A nanobody against the ribonuclease VapC

The starting design is a nanobody modelled against a mostly helical face of VapC, a ribonuclease from Alphaproteobacteria. All structures and outcomes here are computed predictions, not laboratory measurements.

Target sequence: MIVIDASLALDLVLVTRDAKEIMARLNATDRAMAAPEVFDLEILQTIRRLRLSGSIDETRVDAAMGVFLSVPVERYSHAPLRRRIWDLRQNLTAYDAAYFALAEMLDAPLWTRDRKFAAVPGHVARVEIL

Starting nanobody: EVQLVESGGGTVQPGGSLRLSCEVSGTEYTILYEGWDRQAPGKQRELVATIFSNGYTTYADSVKGRFAISRDKDKNTVYLEMNNLKPEDTAVYYCDVFGAKSGGNRFIFSWGQGTQVTVSS

This is the structural model for those sequences.
Amino acid sequence: MIVIDASLALDLVLVTRDAKEIMARLNATDRAMAAPEVFDLEILQTIRRLRLSGSIDETRVDAAMGVFLSVPVERYSHAPLRRRIWDLRQNLTAYDAAYFALAEMLDAPLWTRDRKFAAVPGHVARVEIL
Amino acid sequence: EVQLVESGGGTVQPGGSLRLSCEVSGTEYTILYEGWDRQAPGKQRELVATIFSNGYTTYADSVKGRFAISRDKDKNTVYLEMNNLKPEDTAVYYCDVFGAKSGGNRFIFSWGQGTQVTVSS
Repeated sequence: MIVIDASLALDLVLVTRDAKEIMARLNATDRAMAAPEVFDLEILQTIRRLRLSGSIDETRVDAAMGVFLSVPVERYSHAPLRRRIWDLRQNLTAYDAAYFALAEMLDAPLWTRDRKFAAVPGHVARVEIL
Repeated sequence: EVQLVESGGGTVQPGGSLRLSCEVSGTEYTILYEGWDRQAPGKQRELVATIFSNGYTTYADSVKGRFAISRDKDKNTVYLEMNNLKPEDTAVYYCDVFGAKSGGNRFIFSWGQGTQVTVSS
């Protein structure tokens, strides 16, 4: 299992310049992708924002949504994570803490594009910045 | 299992044109997007072009206006039309595919073996 966050998934969904390197690394590990349920809302909100701002048109949205709805990421409920999310509150928003808590529970690395995750203390998740 | 076979590479003079082909075969998958990368000697692999299942295309800035990606769904083949070729376009060109099985539970990331394009006088 590899826990991925929305920043990494958006590179795959939008096929950014970095997407192919990320795919190659995922393929080399031969591991399933996992995320907490909030992952879906974060991706949908970003695609929504890009469309409403005019950064992408409807055909681009349809392309991105097609990838998002088909990418095989296993979703995990927040229910068993709630206490750990709370315990991480000093250093993380609840939204970010869900990823750390899931990575700890699964004993899995957390892959992210967000550099702020590398400096977070108080957890045992194995964070990798791609 | 999905297999990709690139063809159409070769040696061409500057200003010339080539058409690369990538035939995709194997078990049934829903292709989400396909693309072309390239790697020149001593350089990192570079994204060249992408085509999505809905027909939307994107290009690297270095090839925009010179290269065109297209797909023939009936032949399961992706093409890269390369025009006004320059020496800096010299590289091994790889096609790739991202796809999902029906139901969305498994994915495929696959690359071909590559085809050499050489632009020299």

Numbering runs sequentially along each chain, without an antibody scheme. The nanobody's Asp37 and Asp96 form salt bridges with target Lys20. In CDR1 and CDR2, Leu32, Tyr33 and Phe52 cover a nonpolar patch around target Val15, Ala63 and Val67. In CDR3, Phe107 lies against target Met33 and Pro72, and Phe109 against Met23, Leu26 and Asn27. Each round makes one substitution in the incumbent, the best design so far, and is compared with it.

With S102V in CDR3, predicted affinity increases, and the variant becomes the incumbent. Neither serine nor valine holds a steady target contact, so the effect is probably indirect. Elsewhere, the nanobody's Arg106 gains a hydrogen bond to the backbone of target Asp30, and Phe109 gains packing on target Lys20 while leaving Leu26.

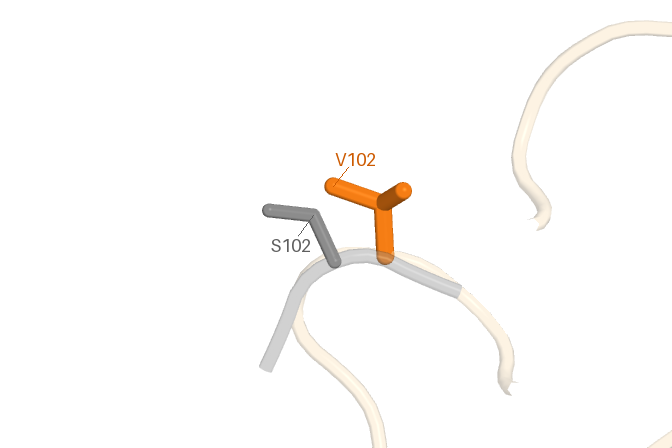
S102V, with no target residue near enough to draw; close-ups show the old side chain in gray, the new in orange and target residues in blue. In every panel, a dashed line is a polar contact in that particular model; a bond that most other predictions lack is treated as absent in the text.

R106K, also in CDR3, leaves predicted affinity about the same and is not kept. Lysine preserves the salt bridge to target Asp30 but lacks arginine's backbone hydrogen bond and its packing on target Ala32. The shared positive charge may be enough in this pose.

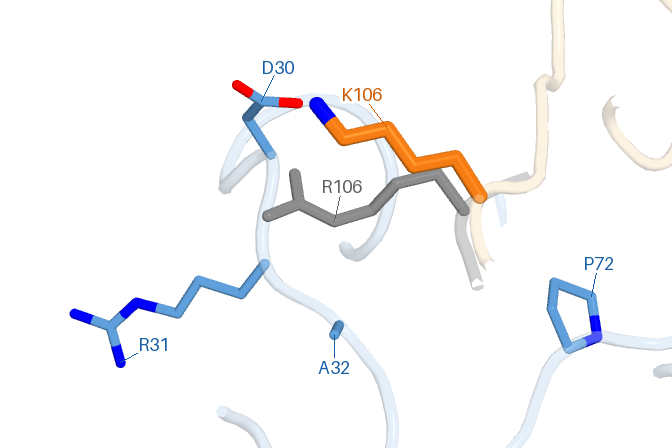
R106K beside target Asp30, Arg31, Ala32 and Pro72.

F52L in CDR2 scores below the incumbent. Phenylalanine touches target Val15, Ala63 and Val67, whereas leucine reaches only Val15 and Ala63. Both are hydrophobic, but the flat ring seems to fit this patch better.

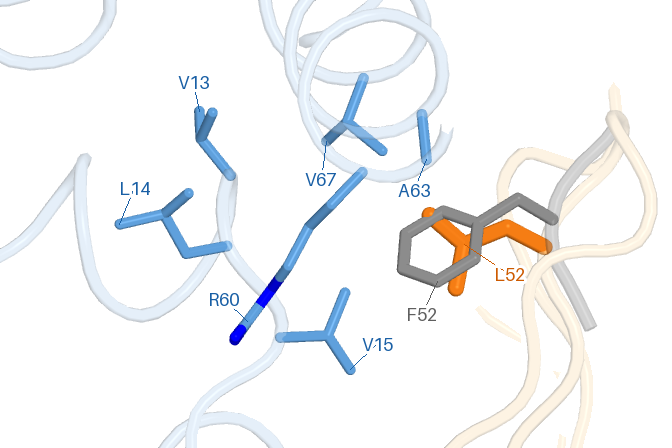
F52L with target residues including Val15, Ala63 and Val67.

Y56F, nearby in CDR2, makes no appreciable difference to predicted binding, and tyrosine stays. Either ring rests on target Thr59, Arg60 and Ala63, suggesting that the hydroxyl adds little.

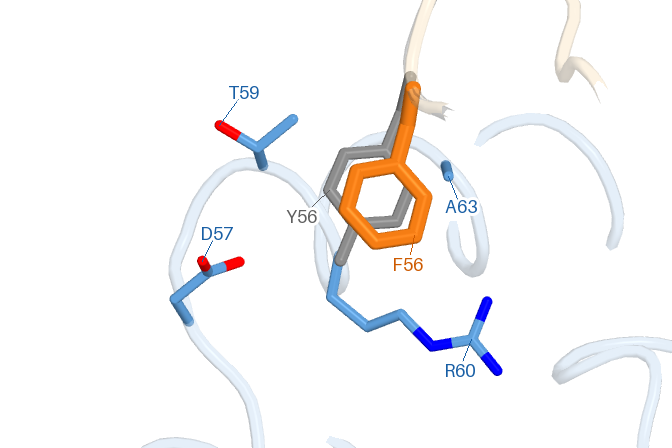
Y56F beside target Asp57, Thr59, Arg60 and Ala63.

T30P in CDR1 is expected to enhance affinity and is carried forward. Neither residue has a steady partner on the target. The nanobody's Asn54 gains a hydrogen bond to the backbone of target Thr59, and Ala100 moves from target Pro72 to Ser70, while Phe52 slips off target Val67. Proline restricts the backbone and may favor a useful loop shape, although the contacts cannot establish this.

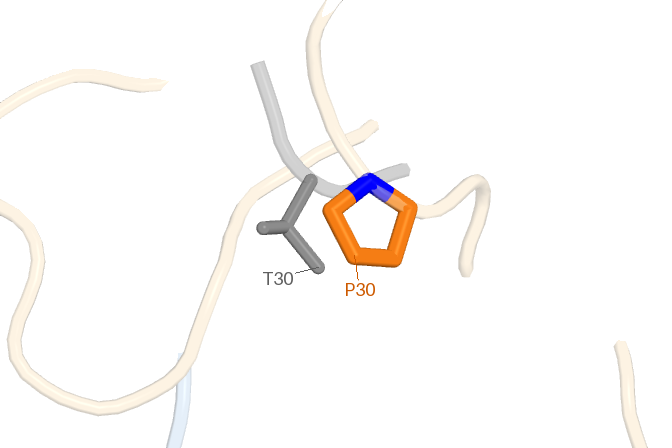
T30P, with no target residue close enough to show.

Predicted binding is weaker with G35P, at the end of CDR1. Glycine only grazes target Lys20, and proline has no steady contact. The bond from Asn54 to target Thr59 disappears, and the nanobody's Arg45 comes close to the like-charged target Lys20. Proline, which lacks a backbone NH, may distort the structure beneath the binding surface.

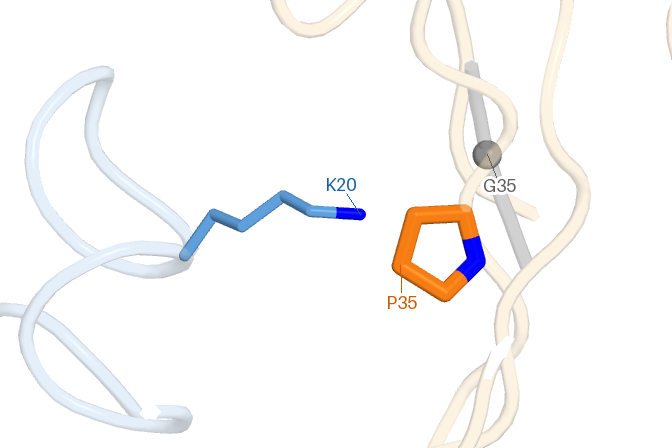
G35P near target Lys20.

F52L, now in the incumbent carrying Pro30, is expected to reduce affinity sharply. This time both side chains touch just target Val15 and Ala63, so reach to Val67 cannot be the whole explanation. The nanobody's Leu32 loses target Val67 and Asn54 loses its bond to Thr59, hinting that the ring helps seat the surrounding loops.

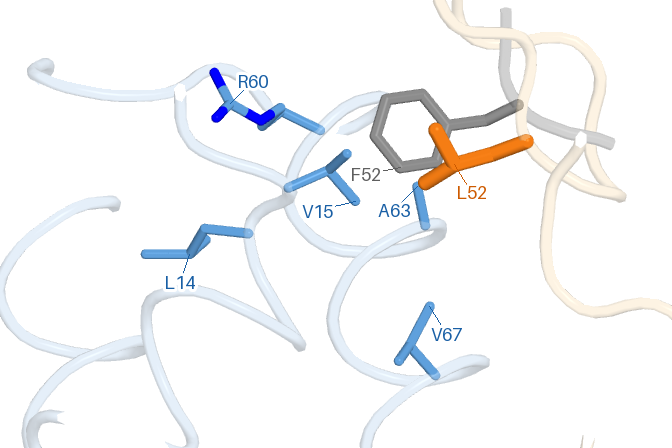
F52L with target Leu14, Val15, Arg60, Ala63 and Val67.

T58L in CDR2 scores above the incumbent and replaces it. Threonine has no steady contact, but leucine packs on target Arg60, whose hydrocarbon stem can suit a nonpolar partner. The interface also closes around target Lys20, which gains packing from the nanobody's Tyr33 and Thr50 and a hydrogen bond to the backbone of Ala49. Both changes plausibly contribute.

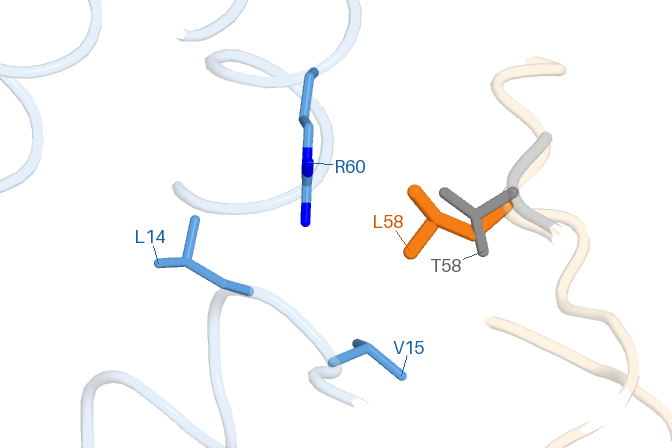
T58L beside target Leu14, Val15 and Arg60.

Predicted affinity decreases with A100S in CDR3. Alanine packs on target Ser70, while serine hydrogen-bonds to that residue's backbone. However, the contacts just gained around target Lys20 are lost. A new hydrogen bond need not pay for itself, since polar groups must shed water to form it and the pose may shift.

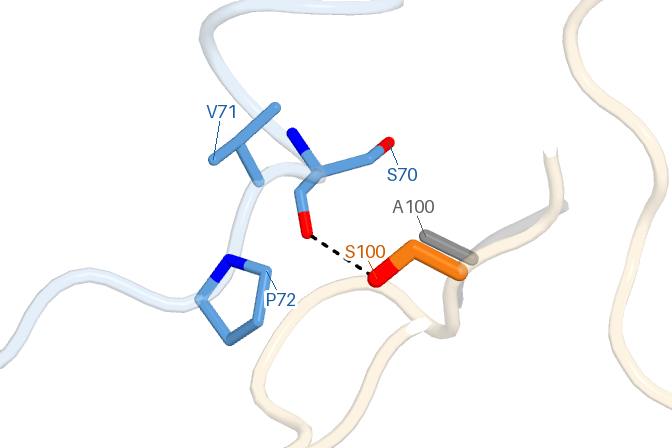
A100S beside target Ser70, Val71 and Pro72.

F52W makes predicted binding much weaker. Tryptophan touches target Val15 and Ala63, as phenylalanine does, but the nanobody's Tyr33 leaves target Lys20 and Val67, and Ala49 loses its bond to Lys20. With both a smaller and a larger replacement faring poorly, this site appears to select for shape as well as hydrophobicity.

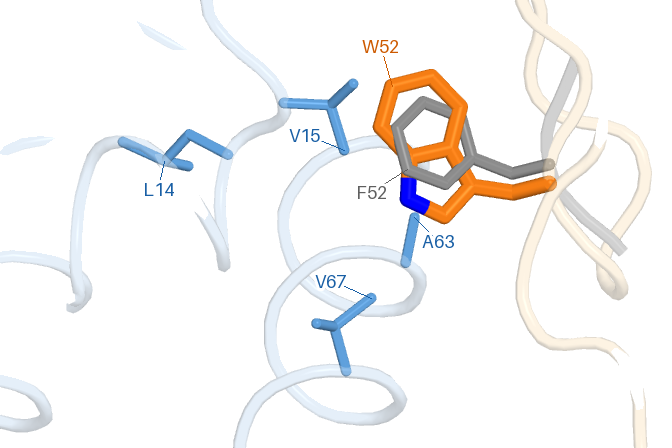
F52W with target Leu14, Val15, Ala63 and Val67.

L58F scores far below the incumbent. Leucine's packing on target Arg60 goes, and phenylalanine finds no steady contact, although the nanobody's Tyr56 gains a hydrogen bond to that arginine. The rigid ring may be unable to settle where leucine does.

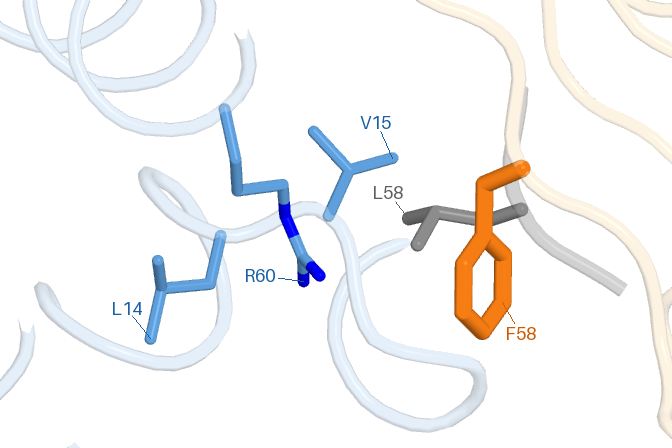
L58F near target Leu14, Val15 and Arg60.

With F109N in CDR3, predicted affinity decreases steeply. Phenylalanine packs on target Lys20, Met23 and Ala24 and has a backbone hydrogen bond with Asn27. Asparagine merely brushes Met23 and Asn27, and other contacts with Lys20 fall away. A small polar amide is probably a poor cover for this largely nonpolar stretch of helix.

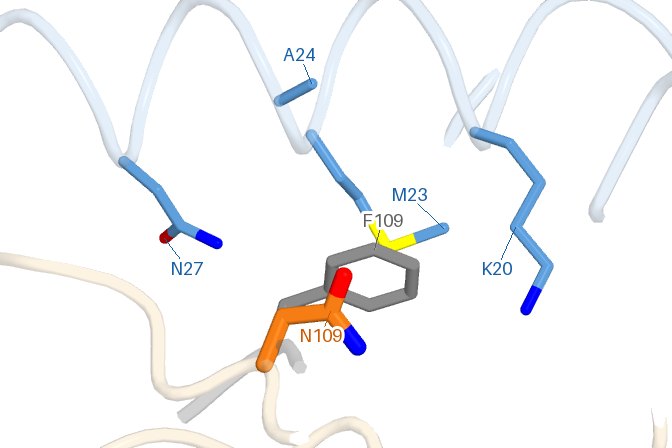
F109N with target Lys20, Met23, Ala24 and Asn27.

T50F in CDR2 is expected to reduce affinity greatly. Threonine both packs on target Lys20 and hydrogen-bonds to it, whereas phenylalanine only skims target Val15. The nanobody's Tyr33 and Ala49 lose Lys20 too. The ring offers no hydroxyl to the lysine, and its bulk may displace neighboring residues.

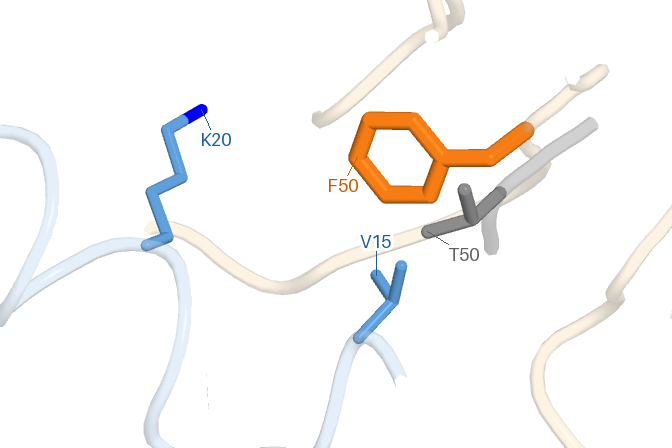
T50F near target Val15 and Lys20.

F52L, tried with Leu58 in place, again gives much weaker predicted binding. Contact with target Val15 and Ala63 persists, but Tyr33 and Ala49 of the nanobody lose the same partners as with tryptophan. This supports the inference that phenylalanine positions its neighbors.

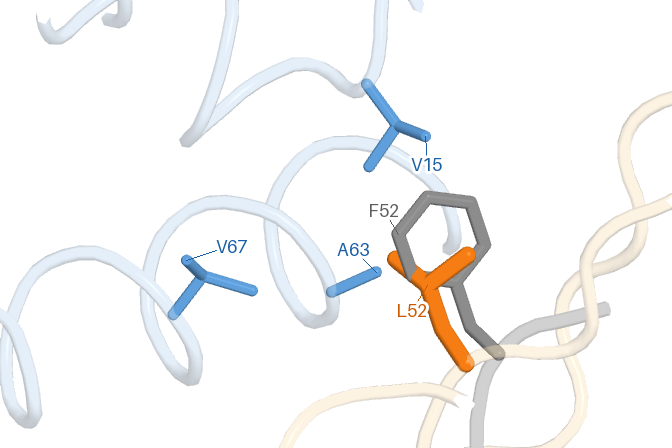
F52L beside target Val15, Ala63 and Val67.

R106F scores well below the incumbent, by a large margin. Arginine no longer bridges to target Asp30 in this pose, and both old and new side chains only graze target Pro72, so direct contacts do not explain the drop. Farther off, the nanobody's Ala49 and Thr50 lose their hold on target Lys20. Since lysine was tolerated earlier, a flexible, charged side chain may suit this position.

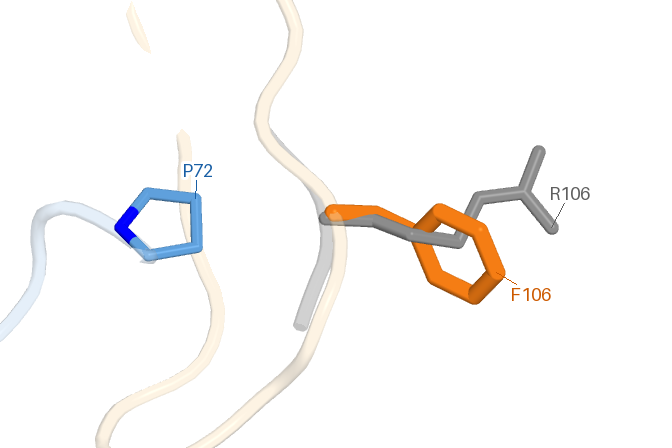
R106F near target Pro72.

Predicted affinity increases with L32V in CDR1, which is kept. Leucine only skirts target Gly66, Val67 and Ser70, while the shorter valine packs on Val67. The nanobody's Phe52 regains that residue too, and Val102 reaches target Leu69, although Tyr33 leaves Lys20 and Phe98 leaves Val67. The compact side chain may let the loops sit closer to this helix.

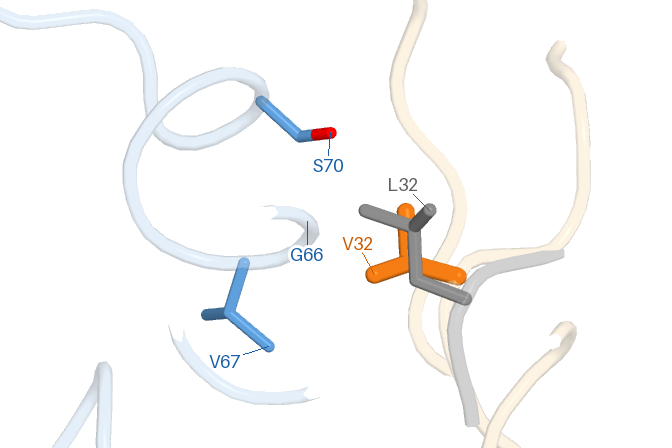
L32V beside target Gly66, Val67 and Ser70.

The best design overall carries T30P, L32V, T58L and S102V. It scores far above the starting nanobody, and its interface is predicted with confidence.

Final nanobody: EVQLVESGGGTVQPGGSLRLSCEVSGTEYPIVYEGWDRQAPGKQRELVATIFSNGYTLYADSVKGRFAISRDKDKNTVYLEMNNLKPEDTAVYYCDVFGAKVGGNRFIFSWGQGTQVTVSS

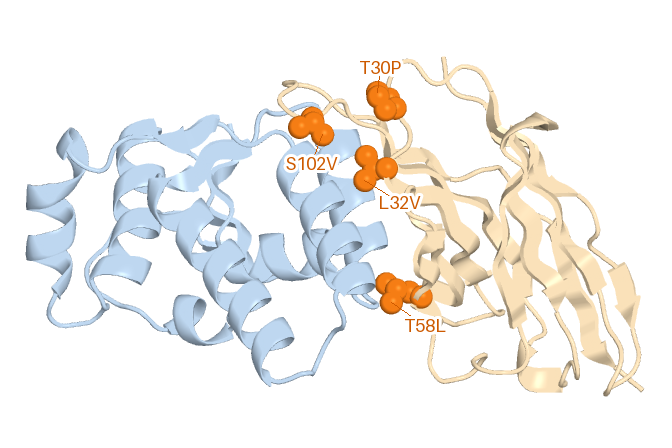
The final complex, with the target in pale blue, the nanobody in pale orange and the side chains that differ from the start as orange spheres.

The predictions favor a binder that surrounds target Lys20 with acidic and hydrogen-bonding partners. Here these are Asp37 and Asp96, neither of which was varied, together with the Ala49 backbone and the small, polar Thr50. Nonpolar side chains of the right shape are preferred on either side: the binder's Phe52 and Val32 on the patch formed by target Val15, Ala63 and Val67, and Phe109, alongside Phe107, on the helix bearing target Met23. Toward target Arg60, leucine suits binder position 58, and either tyrosine or phenylalanine serves at 56. Pro30 and Val102 are also favored, apparently through loop placement.

The predictions disfavor phenylalanine at binder positions 50, 58 and 106, leucine or tryptophan at 52, proline at 35, and polar replacements for Ala100 or Phe109. Many of these loosen the hydrogen bonding around target Lys20 even from a distance, so a substitution is best judged by its effect on the whole interface.